How does a protein grip a surface where acidic side chains, which are costly to pull out of water, lie right beside greasy ones? That was the problem posed by this site on the GAF domain of rice ethylene receptor 2. None of the binders here was ever made or tested, and their structures and binding effects are all predictions.

The target: DRHTILYTTMVELSKTLELQNCAVWMPSESGSEMILTHQLRQMETEDSNSLSIAMDNPDVLEIKATKDAKVLAADSALGIASRGKLEAGPVAAIRMPMLKASNFKGGTPEVMETSYAILVLVLPEDGSLGWGEEELEIVEVVADQVAVAL

The starting design, a 93-residue minibinder: SDEFEKILREHFDDEILEKIFFILKVISKYGPRNGRFIRRLNEALKELEEAEEDEEKKEKIIRRIRRITKKVGEILRALFNNFPPFREILRNQ

Computed backbone of the complex, before any changes:
Amino acid sequence: DRHTILYTTMVELSKTLELQNCAVWMPSESGSEMILTHQLRQMETEDSNSLSIAMDNPDVLEIKATKDAKVLAADSALGIASRGKLEAGPVAAIRMPMLKASNFKGGTPEVMETSYAILVLVLPEDGSLGWGEEELEIVEVVADQVAVAL
Amino acid sequence: SDEFEKILREHFDDEILEKIFFILKVISKYGPRNGRFIRRLNEALKELEEAEEDEEKKEKIIRRIRRITKKVGEILRALFNNFPPFREILRNQ
């Protein structure tokens, strides 16, 4: 189950990296916007039960264009939307491709990218932790391996 | 390789080695051969060789790799316990 895998991943990353919050965004059916589909901490989303961000938002475009985890400004649109009302520290985001094994025998190998999610990770307001290369590497390895399971 | 494994055994205890090899097995199955973890591990081993006389620097490098390895290994193993596709990685190469 895709939602269970994503939720479990958010929980494990949050425990390991001591995150304040974690959110998953997915493209809408029309492809016009990113929709918040999962969030680890609900209380900050009271006003925004159906939060969305336009697909052409610069933060969204940046994350879509790379395989790397990227640190975002705490006041970025994606960062603000992912943390809710909390005063939060640095934010990182990464694109997780959703890969599907093909059972079709024509030329195509067993794995194809059918869609994607953006995982947003929020550190606590205490800036002493920050996003170091070690933390980003952990996020990248985990995201790459979760993508195959989705 | 045997040489790679010998170097790792020189610097890391069995607990961390088990996690390193588990992560490498997962990456080899589903990721590119030159993944970020592999590249960083190789860079760390080179730095350990270059800092042969500077024990303080060596200890920092070892602690960094130990921390990354432990955290990644724990997450991936937790995912394995919950999802069948990840369990296939443990069976064999």

The site lay mainly along two target helices. One ran from a cluster of glutamates, E133 to E140, into a largely nonpolar stretch around V141, V142 and V148, interrupted by D144 and Q145. The other offered T4, I5, T8, E12, L13 and T16. Every edit was made in the binder, and each trial was compared with the working design, the best found up to that point.

## Trial 1: Position 44

We began with A44→Y, in the binder's third helix, where alanine made no lasting contact with the target. Predicted affinity went up. The tyrosine hydrogen-bonded to the target's E137, probably because it could span a gap that a methyl group could not. Elsewhere, binder I27 met target Q145, and binder F37 met target V141. The edit was kept.

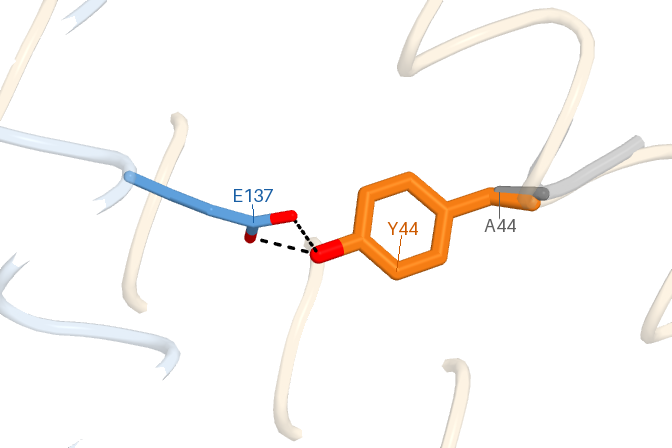
A44→Y near target E137, with the old binder laid onto the new pose; in close-ups the old side chain is gray, the new one orange and target residues blue. Only one of the repeated predictions is pictured each time, with dashes for its possible hydrogen bonds; the text goes by what most predictions agree on, which may be fewer bonds.

## Trial 2: Position 67

Next came R67→Y, in the fourth helix, where arginine formed a salt bridge with the target's E134. Against the working design, this produced tighter predicted binding. The tyrosine lay against target E134, E135 and I138 and hydrogen-bonded to E135. Glutamate has a nonpolar stem beneath its charged tip, so a ring bearing a hydroxyl plausibly suited both parts. Y67 was carried forward.

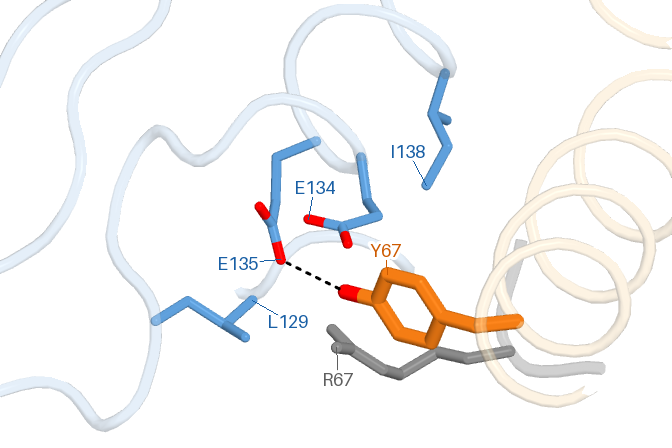
R67→Y with target L129, E134, E135 and I138.

## Trial 3: Positions 27, 78 and 83

This trial combined I27→M, A78→V and F83→A. Binder I27 grazed the target's Q145, A78 rested on its E12, and F83, in a loop, touched its T4. The model expected binding to fall. M27 and V78 kept the same partners, while A83 lost contact. Removing the ring may have been the cost, but the edits were not separated, and all were dropped.

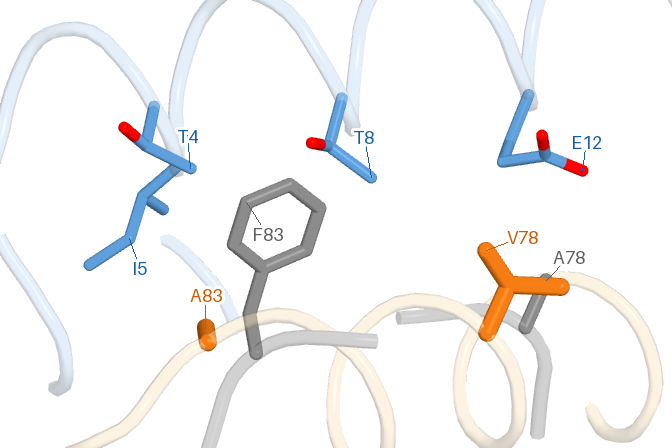
F83→A and A78→V with target T4, I5, T8 and E12.

## Trial 4: Positions 33 and 67

R33→G changed a loop residue with no stable contact, and Y67→W replaced the tyrosine bonded to the target's E135. Predicted affinity went down sharply. Tryptophan covered the same residues without the hydrogen bond, and binder I68 lost touch with target I138. The bulkier ring may have fitted poorly, or glycine may have loosened the loop. Neither was kept.

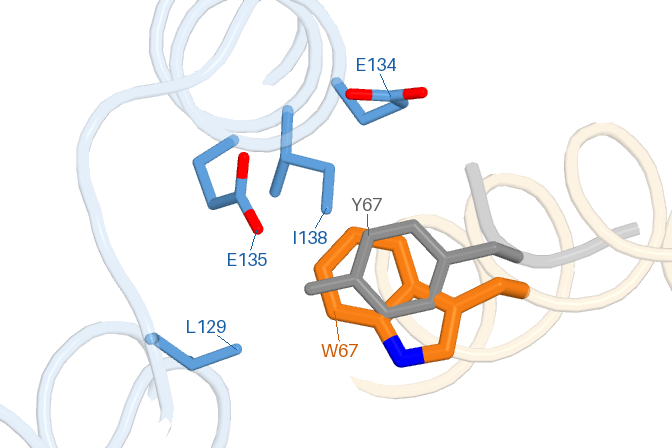
Y67→W with target L129, E134, E135 and I138.

## Trial 5: Position 90

L90→T altered a fifth-helix residue that did not engage the target. Modelled binding was about equivalent to the working design's. Threonine stayed out of contact too, which probably explains the indifference, and L90 remained.

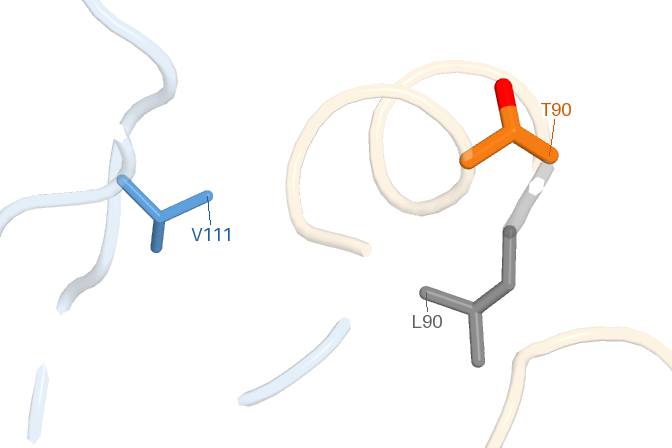
L90→T with target V111.

## Trial 6: Position 67

Y67→M replaced the ring lying across the target's E134, E135 and I138, this time as a lone edit. The model expected binding to fall steeply. Methionine touched only E134 and made no hydrogen bond. Taken with arginine and tryptophan, this suggested that the spot favored broad packing and a well-placed donor together. Tyrosine stayed.

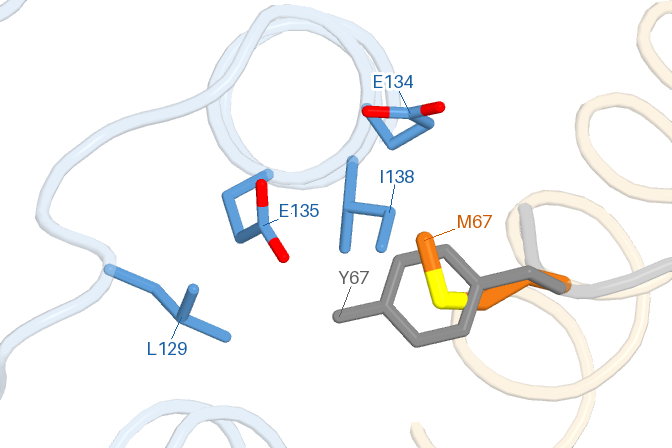
Y67→M with target L129, E134, E135 and I138.

## Trial 7: Positions 37 and 64

Here F37→A came with R64→Y. Binder F37 sat on the target's V141, and R64 formed salt bridges with its E133 and E134. Predicted affinity went down. A37 still touched V141, while Y64 leaned on E134 and hydrogen-bonded to target E137. Either the lost charge pairing or the thinner cover over V141 could have been responsible, and both edits were discarded.

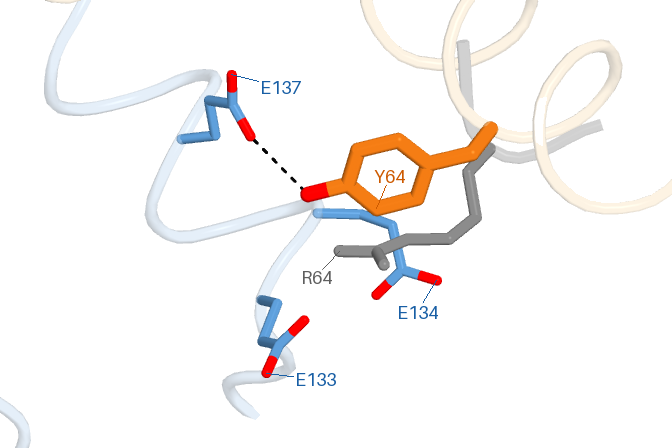
R64→Y with target E133, E134 and E137.

## Trial 8: Positions 37, 76 and 90

F37→L, L76→Y and L90→M were tried together. Binder F37 touched the target's V141, L76 its Q145, and L90 nothing consistently. The combination produced much looser predicted binding. The new residues kept those same contacts, while binder P32 replaced Y30 against target V148. A buried hydroxyl at 76 or the missing ring at 37 might have mattered, but the contacts did not explain so large a drop. Nothing was kept.

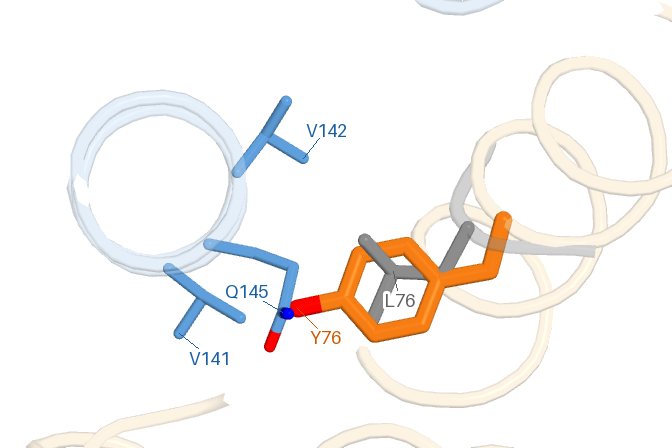
L76→Y with target V141, V142 and Q145.

## Trial 9: Position 33

R33→P returned to a loop arginine with no regular partner on the target. The model expected binding to fall. Proline made no contact either, although the backbone of binder G31 gained a hydrogen bond to target Q145. Since glycine here had also appeared in a weaker design, the loop's shape may have been sensitive to this position. R33 stayed.

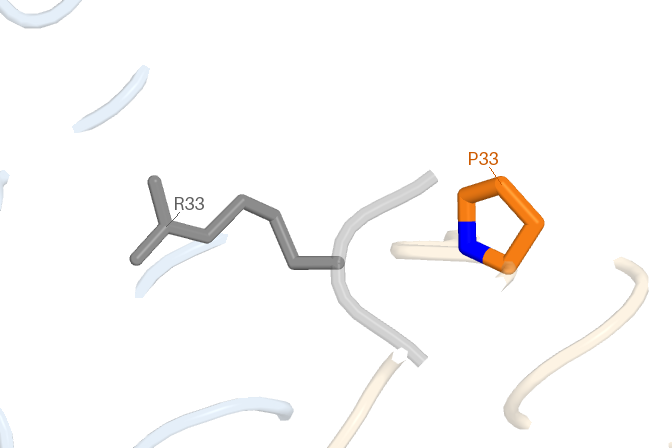
R33→P, with the old binder laid onto the new pose and no target residue close enough to draw.

## Trial 10: Position 79

L79→I swapped isomers at a fourth-helix residue resting on the target's T8. Predicted affinity stayed about the same. Isoleucine reached target T8, T9 and E12, and binder L76 and F80 gained contacts as well. A wider set of contacts did not by itself improve the prediction, and leucine remained.

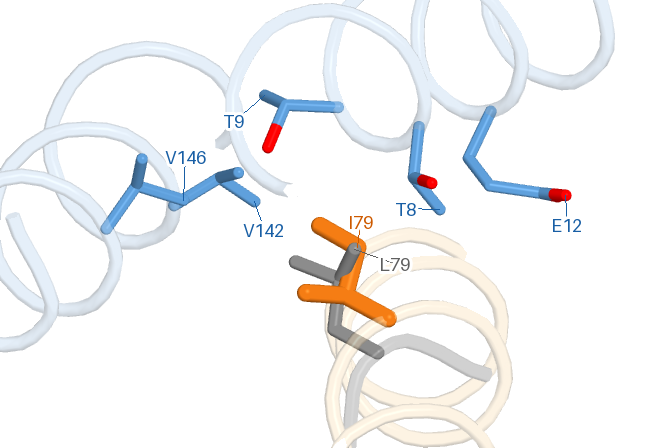
L79→I with target T8, T9, E12, V142 and V146.

## Trial 11: Position 32

P32→L changed a loop proline that had no firm hold on the target. The result was looser modelled binding. Leucine did reach the target's V148, but that nonpolar contact apparently failed to compensate, perhaps for lost rigidity or for a greasy group near target D144. The edit was dropped.

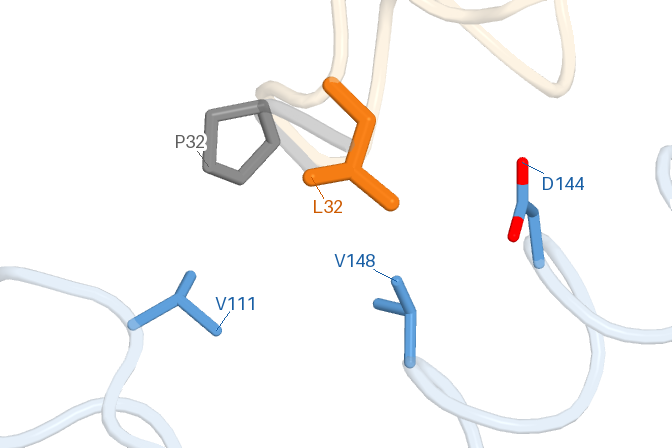
P32→L with target V111, D144 and V148.

## Trial 12: Position 93

Q93→N shortened the binder's last residue, which lay clear of the target. The model expected binding to hold roughly steady. Asparagine also lay clear, and although a few contacts shifted elsewhere, a similar amide at a free end probably mattered little. It was not adopted.

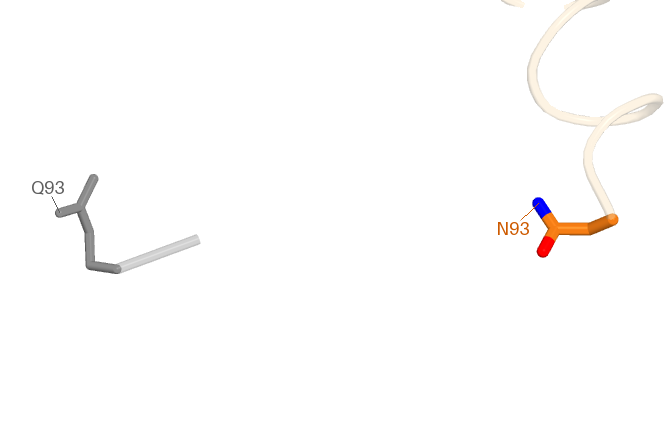
Q93→N, with the old binder laid onto the new pose and no target residue within drawing range.

## Trial 13: Positions 32, 40 and 76

This trial joined P32→N, R40→I and L76→F. Binder P32 had no lasting contact, R40 formed salt bridges with the target's E137 and E140, and L76 touched its Q145. Predicted affinity went up.

N32 met target V148, as leucine had, but also hydrogen-bonded to D144 and Q145. I40 lay against E137 without the salt bridges, and F76 reached V142 as well as Q145. An amide beside polar groups and a plain ring beside a valine both made chemical sense, though no edit could be credited alone. All three were carried forward.

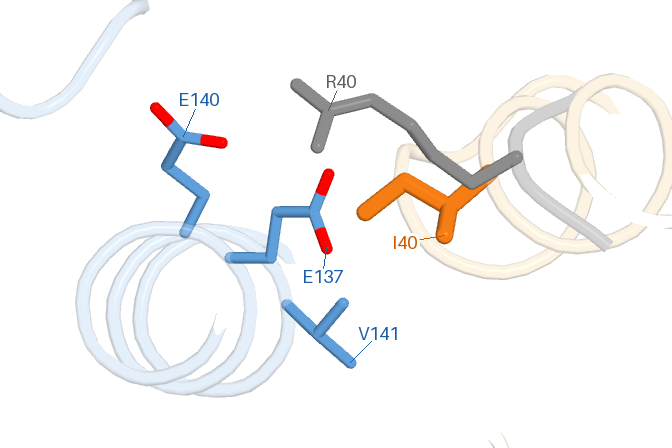
R40→I with target E137, E140 and V141.

## Trial 14: Positions 30 and 36

Y30→M was paired with R36→K. In the second helix, Y30 touched the target's V148. In the third, R36 formed salt bridges with target D68 and E140 and lay along V141 and D144. The pair produced tighter predicted binding.

M30 spread across target Q145, V148 and A149. K36 gave up D68 but kept the other contacts, including a backbone hydrogen bond with D144, and binder F76 now reached V141. Flexible methionine may have followed the surface better than a rigid ring, though lysine's share was unknown. Both joined the working design.

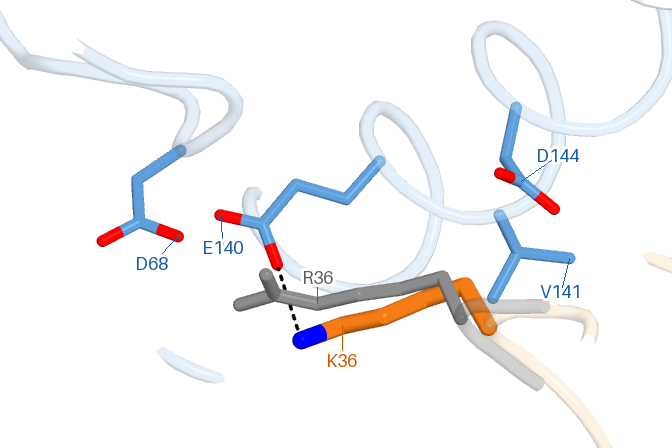
R36→K with target D68, E140, V141 and D144.

## Trial 15: Positions 44 and 79

Y44→L replaced the tyrosine hydrogen-bonded to the target's E137, while L79→I changed a residue touching its T8 and E12. The model expected binding to hold about level. L44 lost contact, and I79 shifted to target T9 and E12. Binder R64 formed a salt bridge with E137, possibly making up for the tyrosine. The working design was unchanged.

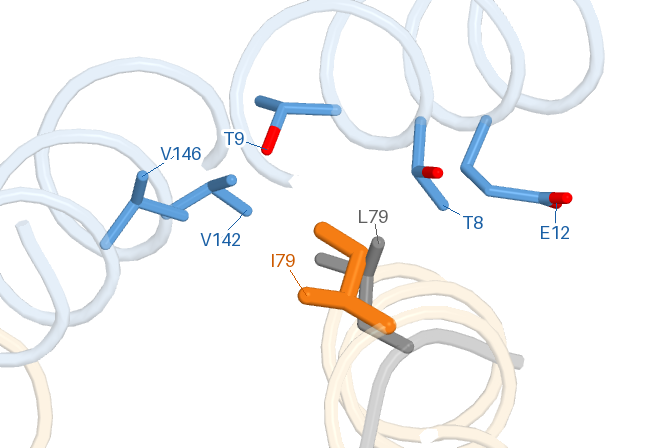
L79→I with target T8, T9, E12, V142 and V146.

## Trial 16: Positions 39, 82 and 93

R39→Q, N82→F and Q93→N all changed residues without stable target contacts. Predicted affinity stayed about the same. None of the replacements found a partner, a likely reason for the flat result, even though binder F76 and F80 lost some packing. The edits were left behind.

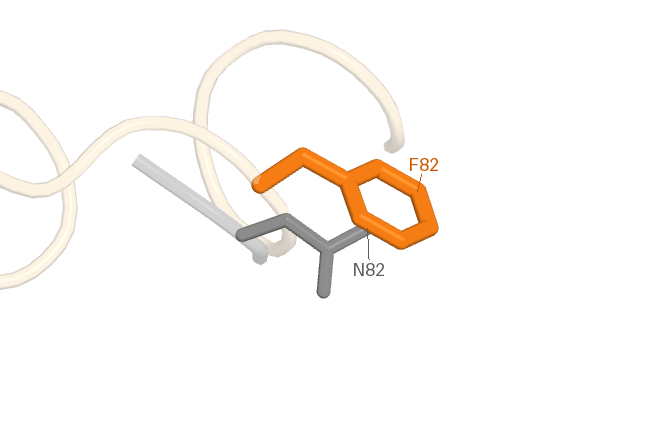
N82→F, with no target residue near enough to draw.

## Trial 17: Positions 82 and 86

N82→F came with F86→A. Binder N82 was out of contact, and F86 touched the target's I5. Together they produced roughly equivalent modelled binding. A86 left the interface, while F82 now settled on target T4 and T8. One ring may have stood in for the other, and neither edit was retained.

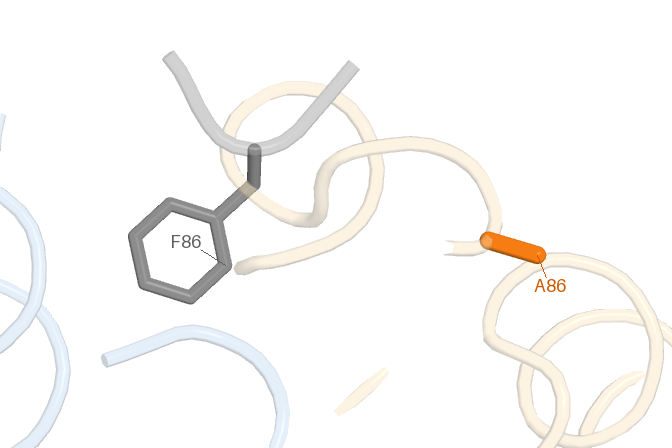
F86→A, with the old binder laid onto the new pose and no target residue close enough to draw.

## Trial 18: Position 43

E43→K reversed the charge of a third-helix residue with no steady partner on the target. The model expected binding to hold more or less steady. Lysine formed salt bridges with target E133 and E137, but exposed ion pairs often repay little more than the cost of displacing water, which may have applied here. E43 remained.

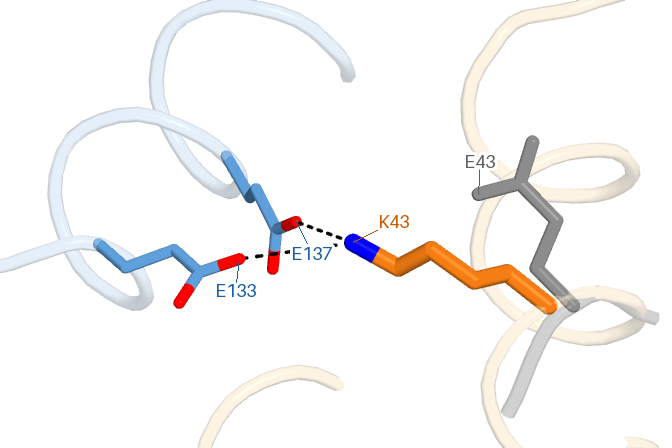
E43→K with target E133 and E137.

## The design and its site

The best design overall came from trial 14 and carried Y30→M, P32→N, R36→K, R40→I, A44→Y, R67→Y and L76→F. Its predicted binding was far better than the starting design's, and its interface was modelled with confidence.

The final sequence: SDEFEKILREHFDDEILEKIFFILKVISKMGNRNGKFIRILNEYLKELEEAEEDEEKKEKIIRRIRYITKKVGEIFRALFNNFPPFREILRNQ

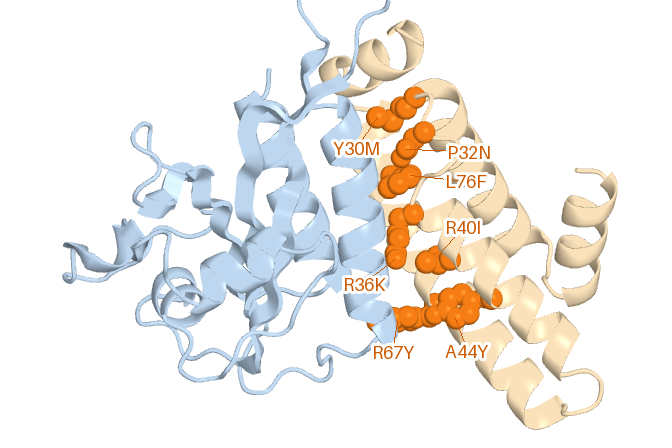
The final complex, with the target pale blue, the binder pale orange and side chains that differ from the start as orange spheres.

So what did this target want? At its acidic end, the predictions favored tyrosines that could both pack and donate a hydrogen bond: most clearly binder Y67 across target E134, E135 and I138, and also the more replaceable Y44 at E137. Positive charge persisted at binder R64 and K36, facing target E134 and E140.

Over the target's I138, V141 and V142, the favored design placed nonpolar side chains, with binder F37, I68, V72, I75 and F76, while I75, L79 and F83 covered the neighboring target helix. Around target D144 to A149, it used a small amide at 32 and a flexible methionine at 30. Support for these choices came from grouped edits or from residues that were never varied.

The predictions argued against methionine at binder position 67, leucine at 32 and proline at 33. Less certainly, they warned against tryptophan at 67, tyrosine at 64 or 76, glycine at 33, and removing the rings at 37 or 83. Simply adding salt bridges brought no predicted gain, and the designs the predictions favored matched both the nonpolar and the polar parts of the surface.